# Reading a minibinder's interface with YedF

The surface this binder covers on YedF, a sulfurtransferase-like selenium metabolism protein from Helicobacter, spans helices, loops and a strand. It mixes nonpolar side chains with polar ones and exposed backbone. All structures and binding outcomes here are computational predictions, and none has been measured.

Target: MEKILLLKSDGIGESGELGRKLMLNFLGTLLTMESIPKEMYLLNRAVLLATIDIEGIEVLKRLEEKGVKIYSCQTCLGYFKVLEKLQVGSVGNMQDTASALLGSNYSVIAI

Starting binder: GIEGLTKAELRRRMAELEPIIDELQDEVARLEKEGWYSDKILKEIQKIDNKLNILANLYIRLMKRANQ

The binder has 68 residues, so every higher residue number below belongs to the target. Each candidate is made from the baseline, the best design so far.

## Candidate 1

Q: Binder Gln25 grazes target Gly78 and Leu83, Asp49 hydrogen-bonds to Gln74, Asn50 brushes Asn93 and Gln95, and Ala56 rests against Leu83 and Val91. Imagine Q25F/D49F/N50V/A56S: how would its affinity compare?

A: Predicted affinity is lower, and the starting design stays. No reliable bound structure emerges, and this result cannot single out one mutation.

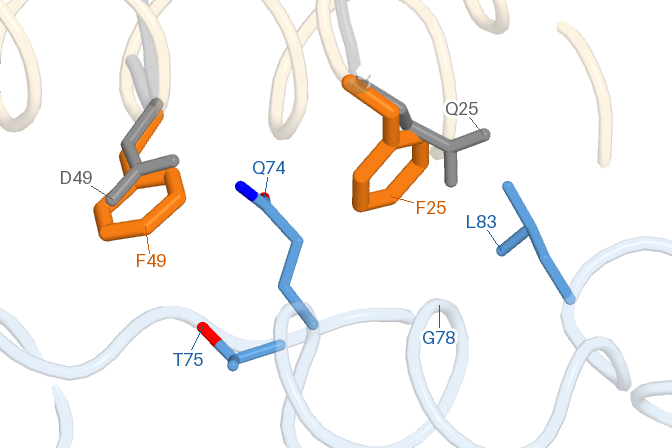
Q25F and D49F overlaid on the baseline pose near Gln74, Thr75, Gly78 and Leu83, with old side chains gray, new ones orange and target residues blue. Throughout, dashed lines are the polar contacts of just the one model drawn; the text counts only contacts that most of the models share.

## Candidate 2

Q: Tyr59, on the binder's second helix, leans on target Glu84. What is the expected affinity change for Y59N?

A: A decrease, with the binder's placement uncertain. Asparagine is probably too small to replace the ring's broad contact.

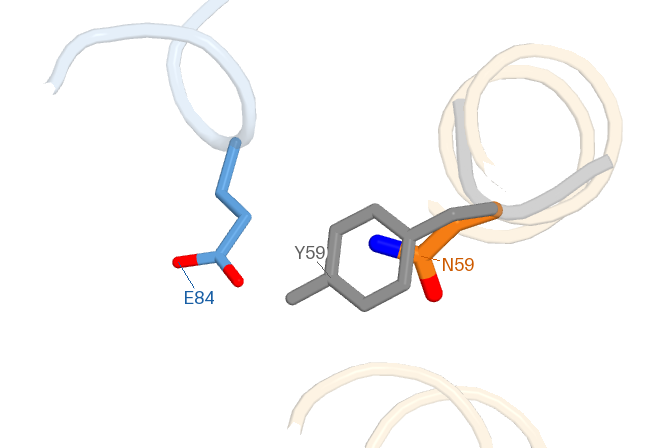
Y59N beside target Glu84.

## Candidate 3

Q: Asp49, on the second helix, hydrogen-bonds to target Gln74 through both side chain and backbone. Does the D49F variant hold on more tightly?

A: Seemingly not; its predicted grip loosens, and no clear binding mode remains. A bulky nonpolar ring may fit poorly beside this polar contact.

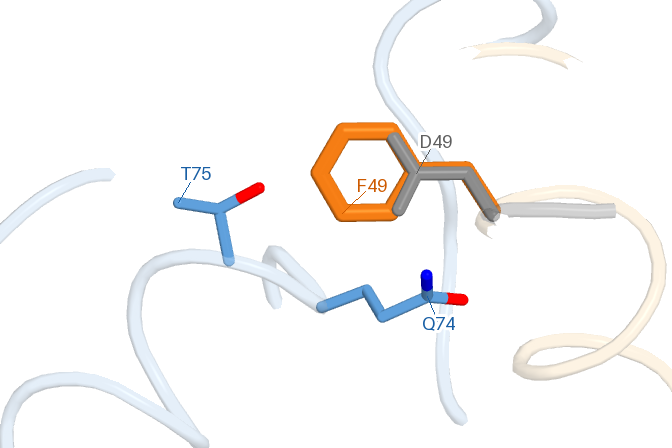
D49F overlaid on the baseline pose near target Gln74 and Thr75.

## Candidate 4

Q: Asn57, on the second helix, touches target Val91 and hydrogen-bonds to its backbone. Following N57D, how does binding compare?

A: It is predicted to be worse, with no dependable pose. Aspartate keeps the shape but adds charge and lacks the amide's hydrogen-bond donor, which the target strand likely needs.

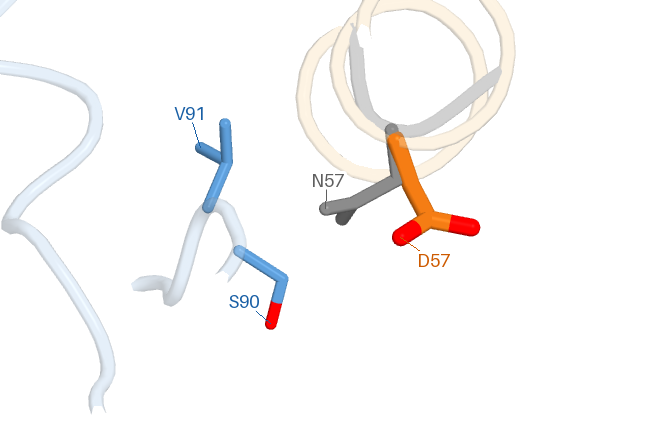
N57D overlaid on the baseline pose near target Ser90 and Val91.

## Candidate 5

Q: Ala56, on the second helix, sits against target Leu83 and Val91. Assuming A56M were built, would it beat the baseline?

A: Most likely yes, by a large predicted margin, and it becomes the baseline. Met56 keeps both contacts and reaches Gln74, probably filling nonpolar space that alanine leaves empty. Elsewhere, Asn50 gains a hydrogen bond to Asn93 and Tyr59 meets Leu83, while Asp49 loses its side-chain bond to Gln74.

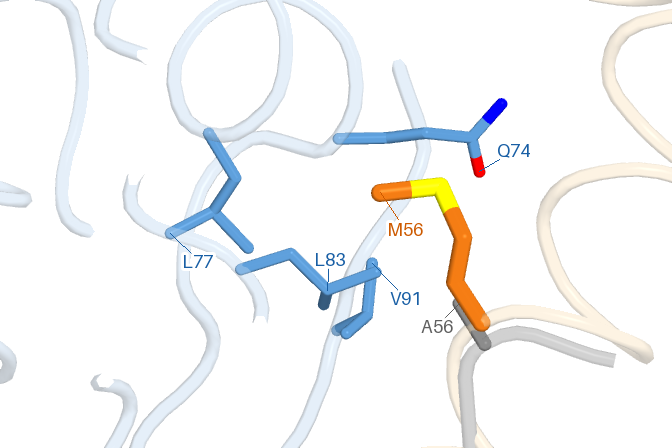
A56M among target Gln74, Leu77, Leu83 and Val91.

## Candidate 6

Q: Asn57 hydrogen-bonds to the backbone of target Val91. Imagine a version differing only by N57V: how would its affinity compare?

A: Predicted affinity is far lower. Val57 only skims Ser90 and Val91, and the bonds from Asn50 to Asn93 and from Asn53's backbone to Gln74 disappear. Valine's side chain cannot hydrogen-bond, which likely releases the strand.

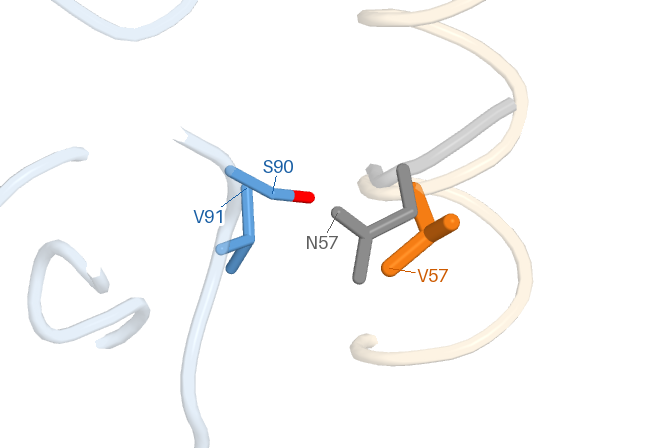
N57V beside target Ser90 and Val91.

## Candidate 7

Q: Asp49 now bonds to target Gln74 through its backbone alone. What is the expected affinity change for D49F on this baseline?

A: A large decrease, without a trustworthy pose. With no side-chain bond left to lose, the ring's bulk or the missing charge is the likelier cause.

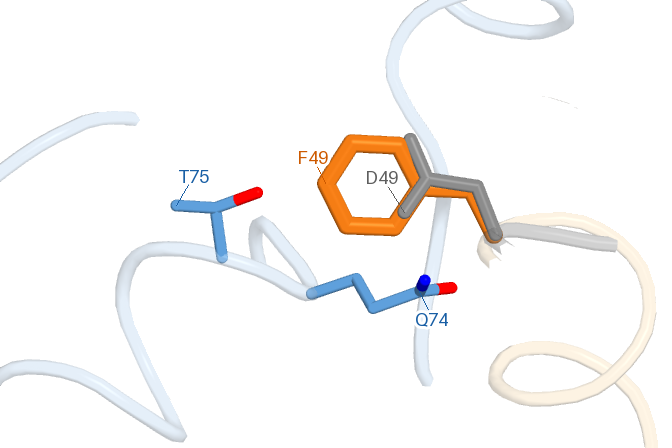
D49F superimposed on the baseline pose beside target Gln74 and Thr75.

## Candidate 8

Q: Met56 nestles among target Gln74, Leu83 and Val91. Does the M56W variant hold on more tightly?

A: Seemingly not; its modelled grip loosens sharply, and its placement is unresolved. The rigid indole is probably too large for a space that flexible methionine fits.

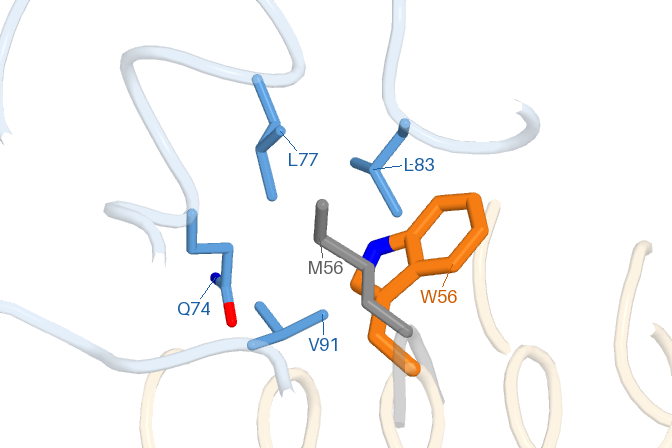
M56W among target Gln74, Leu77, Leu83 and Val91.

## Candidate 9

Q: Asn50, on the second helix, hydrogen-bonds to target Asn93. Following N50Y, how does the binder compare?

A: It is predicted to bind comparably, so the baseline stays. Tyr50 makes no lasting contact, and Asn53's backbone bond to Gln74 goes too, suggesting neither lost bond is essential.

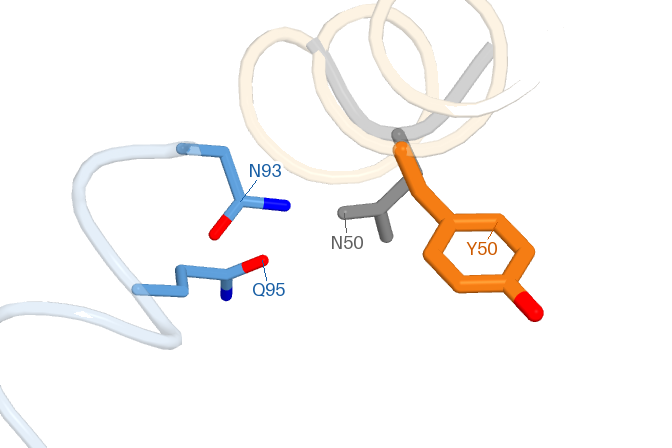
N50Y near target Asn93 and Gln95.

## Candidate 10

Q: N50L replaces the same partner of target Asn93. Assuming it were built, would it beat the baseline?

A: Probably not; they are predicted to be about even, and Asn50 stays. Leu50 brushes Asn93 and Gln95, and the same bonds are lost. This position appears tolerant.

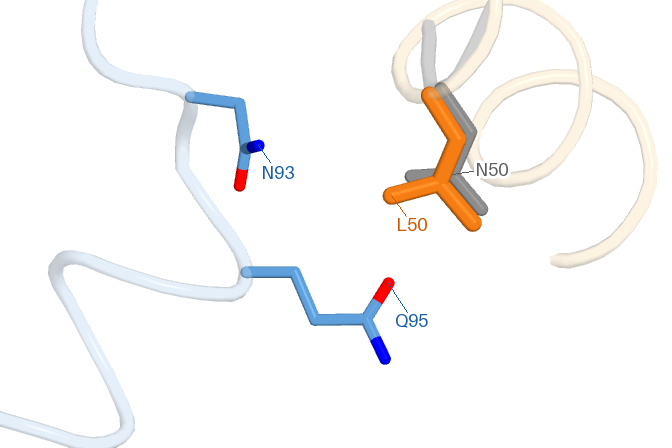
N50L near target Asn93 and Gln95.

## Candidate 11

Q: Ile60, on the second helix, contacts target Leu83 and Leu86. Imagine changing only I60V: how would affinity compare?

A: Predicted affinity is higher, and this becomes the baseline. Val60 keeps only Leu86, which binder Met63 now also touches. The smaller side chain may let the helix settle, though the contacts do not clearly explain the gain.

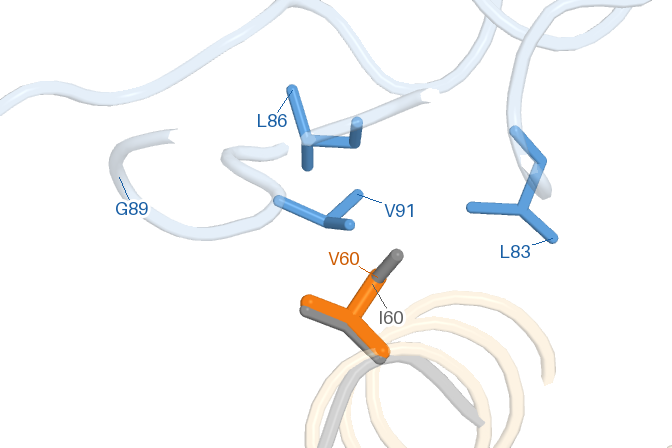
I60V among target Leu83, Leu86, Gly89 and Val91.

## Candidate 12

Q: Asn57 still bonds to the backbone of target Val91. What is the expected affinity change for N57S?

A: A decrease. Ser57 hardly reaches Val91, and Asn53's backbone bond to Gln74 is lost. Serine is polar but probably too short to bond to the strand.

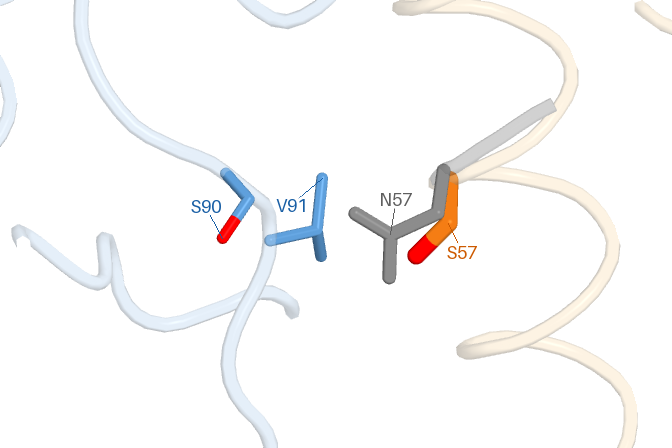
N57S beside target Ser90 and Val91.

## Candidate 13

Q: Ile21 grazes target Leu83, Asp49 bonds to Gln74, and Tyr59 covers Leu83 and Glu84. Asn53 touches Asn93 and hydrogen-bonds to Gln74 and Val91's backbone. Does I21V/D49E/N53D/Y59A hold on more tightly?

A: Seemingly not; its predicted grip is far looser, with no settled pose. Losing Asn53's bridging amide or Tyr59's ring could be responsible, but neither effect is isolated.

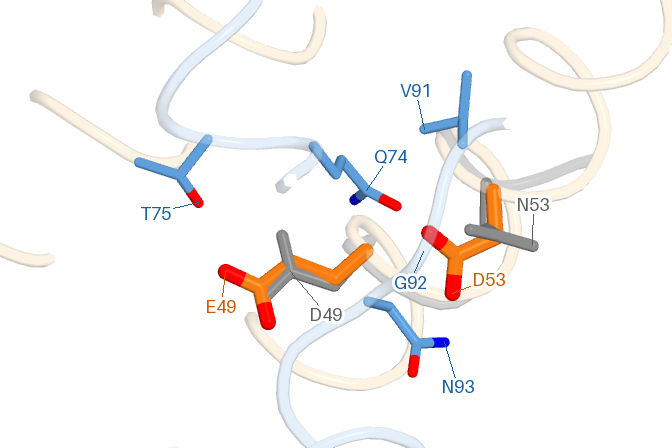
N53D and D49E overlaid on the baseline pose near target Gln74, Thr75, Val91 and Asn93.

## Candidate 14

Q: Asp49 and Asn53 bond to target Gln74, Asn53 and Asn57 bond to Val91, and Tyr59 lies against Leu83 and Glu84. Following D49L/N53M/N57D/Y59I, how does binding compare?

A: It is predicted to be far worse, and no credible complex emerges. Removing both amides that hold the strand is a plausible cause. N57D alone is unfavorable in candidate 4, but the others may contribute.

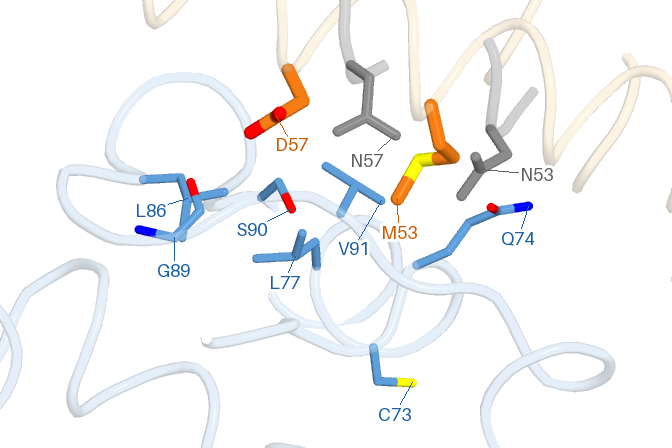
N53M and N57D overlaid on the baseline pose near target Gln74, Leu77, Ser90 and Val91.

## Candidate 15

Q: Asn57 both rests on target Val91 and bonds to its backbone. Assuming N57I were built, would it beat the baseline?

A: Probably not; it is predicted to fall short. Ile57 still presses against Val91 but makes no hydrogen bond, and Asn53's backbone bond to Gln74 vanishes. Packing alone apparently cannot replace the amide.

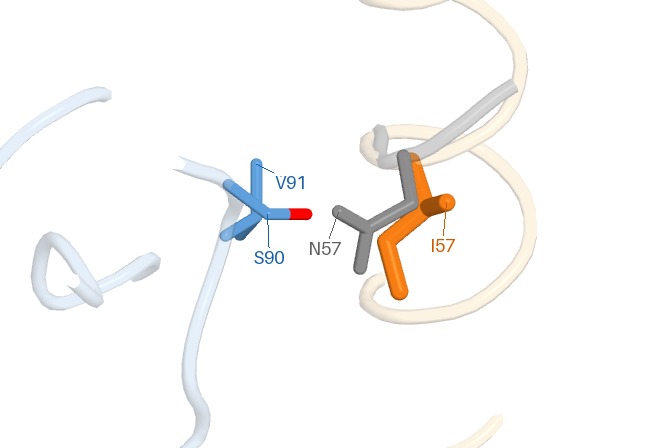
N57I beside target Ser90 and Val91.

## Candidate 16

Q: Thr6, in a loop, and Lys43, on the second helix, have no consistent target partner. Gln25, on the first helix, grazes Gly78, while Lys64 touches Gln87 and bonds to Gly89's backbone. Imagine T6S/Q25F/K43N/K64R: how would its affinity compare?

A: Predicted affinity is higher, and all four mutations enter the baseline. Phe25 lies against Gln74, Thr75 and Gly78. Arg64 bonds to the backbones of Leu86 and Gly89 and touches Val88, while Ser6 and Asn43 stay unengaged. The ring's broad face and arginine's extra donors may both help, but their shares cannot be separated.

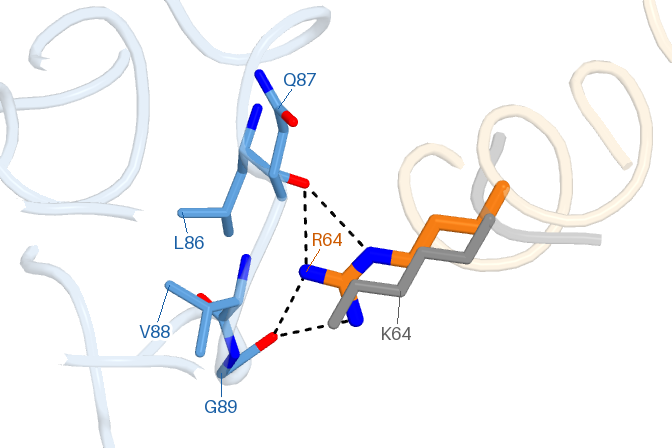
K64R beside target Leu86, Gln87, Val88 and Gly89.

## Candidate 17

Q: Asp49's backbone bonds to target Gln74, which Leu52 brushes. Met56 contacts Gln74, Leu83 and Val91, and Val60 meets Leu86. What is the expected affinity change for D49E/L52I/M56Y/V60R?

A: A large decrease, with no reliable placement. Tyr56 may crowd its site as tryptophan seems to, and Arg60 brings charge to a nonpolar patch, though no single mutation can be blamed.

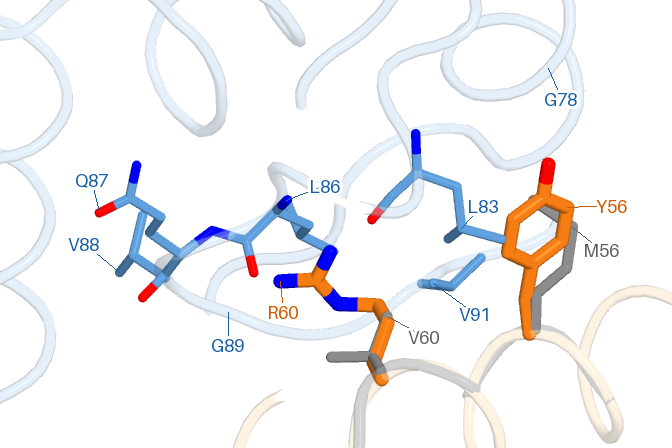
M56Y and V60R overlaid on the baseline pose near target Gly78, Leu83, Leu86 and Val91.

## Candidate 18

Q: Met56 spans target Gln74, Leu83 and Val91. Does the M56S variant hold on more tightly?

A: Seemingly not; its computed grip loosens. Ser56 keeps Leu83 and Val91 but misses Gln74. Binder Ile21 and Leu52 gain contact with Leu83 and Gln74 respectively, while Phe25 loses Thr75. Small, polar serine probably underfills the site.

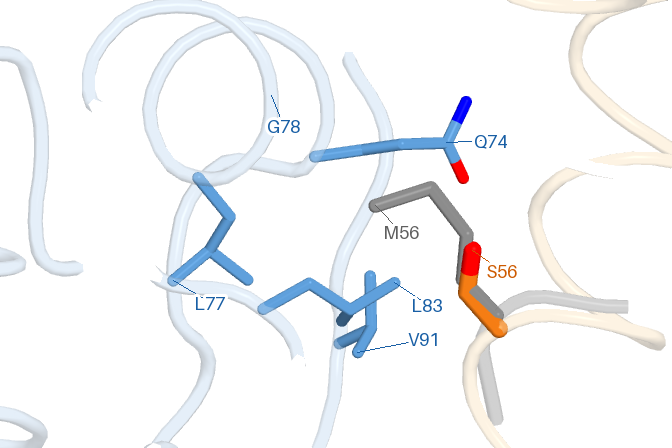
M56S among target Gln74, Leu77, Gly78, Leu83 and Val91.

## Candidate 19

Q: Lys33, on the first helix, makes no persistent target contact. Following K33A, how does the binder compare?

A: It is predicted to bind comparably, and the baseline stays. Arg64 picks up contact with Gln87, but Ala33 is presumably too distant to matter.

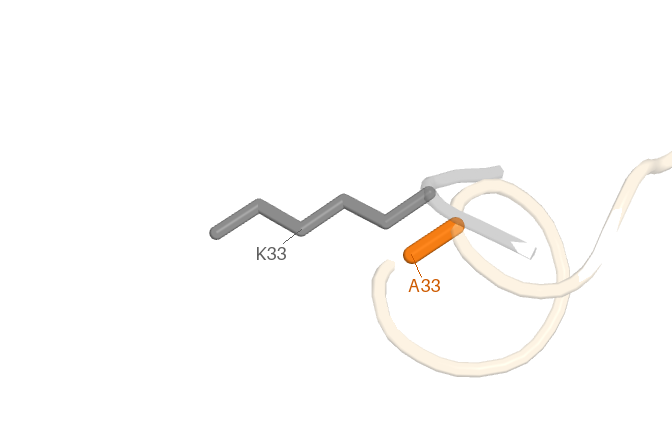
K33A, with no target residue close enough to draw.

## What the predictions favor

The best design is candidate 16, which carries T6S/Q25F/K43N/A56M/I60V/K64R and is predicted to bind far better than the start.

Final binder: GIEGLSKAELRRRMAELEPIIDELFDEVARLEKEGWYSDKILNEIQKIDNKLNILMNLYVRLMRRANQ

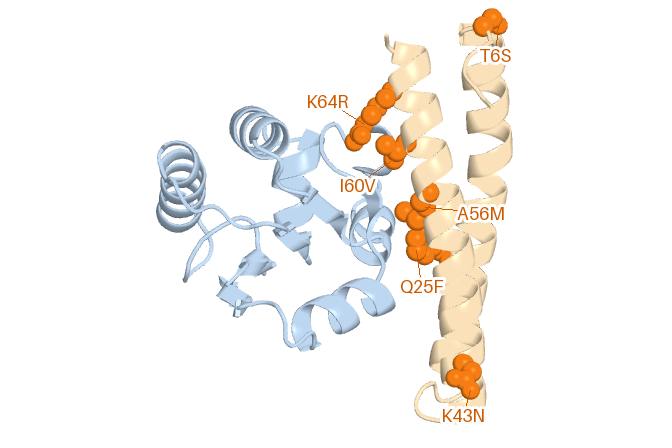
The final complex, with the target pale blue, the binder pale orange and side chains that differ from the start as orange spheres.

The binder's second helix carries most of the modelled interface. The predictions favor flexible, nonpolar methionine at 56 against target Gln74, Leu83 and Val91, compact valine at 60 against Leu86, and tyrosine at 59 over Leu83 and Glu84. They also favor asparagine at 57 for bonding to Val91's backbone, and keeping aspartate at 49. Asn53 bridging Gln74 and Val91, Phe25 against the target helix, and Arg64 bonding to loop backbone all look useful, though they are varied only in combinations.

Positions 33 and 50 tolerate the substitutions tried. The predictions argue against phenylalanine at 49, a large ring or very small side chain at 56, trading Tyr59 for a small residue, and giving up the amide at 57.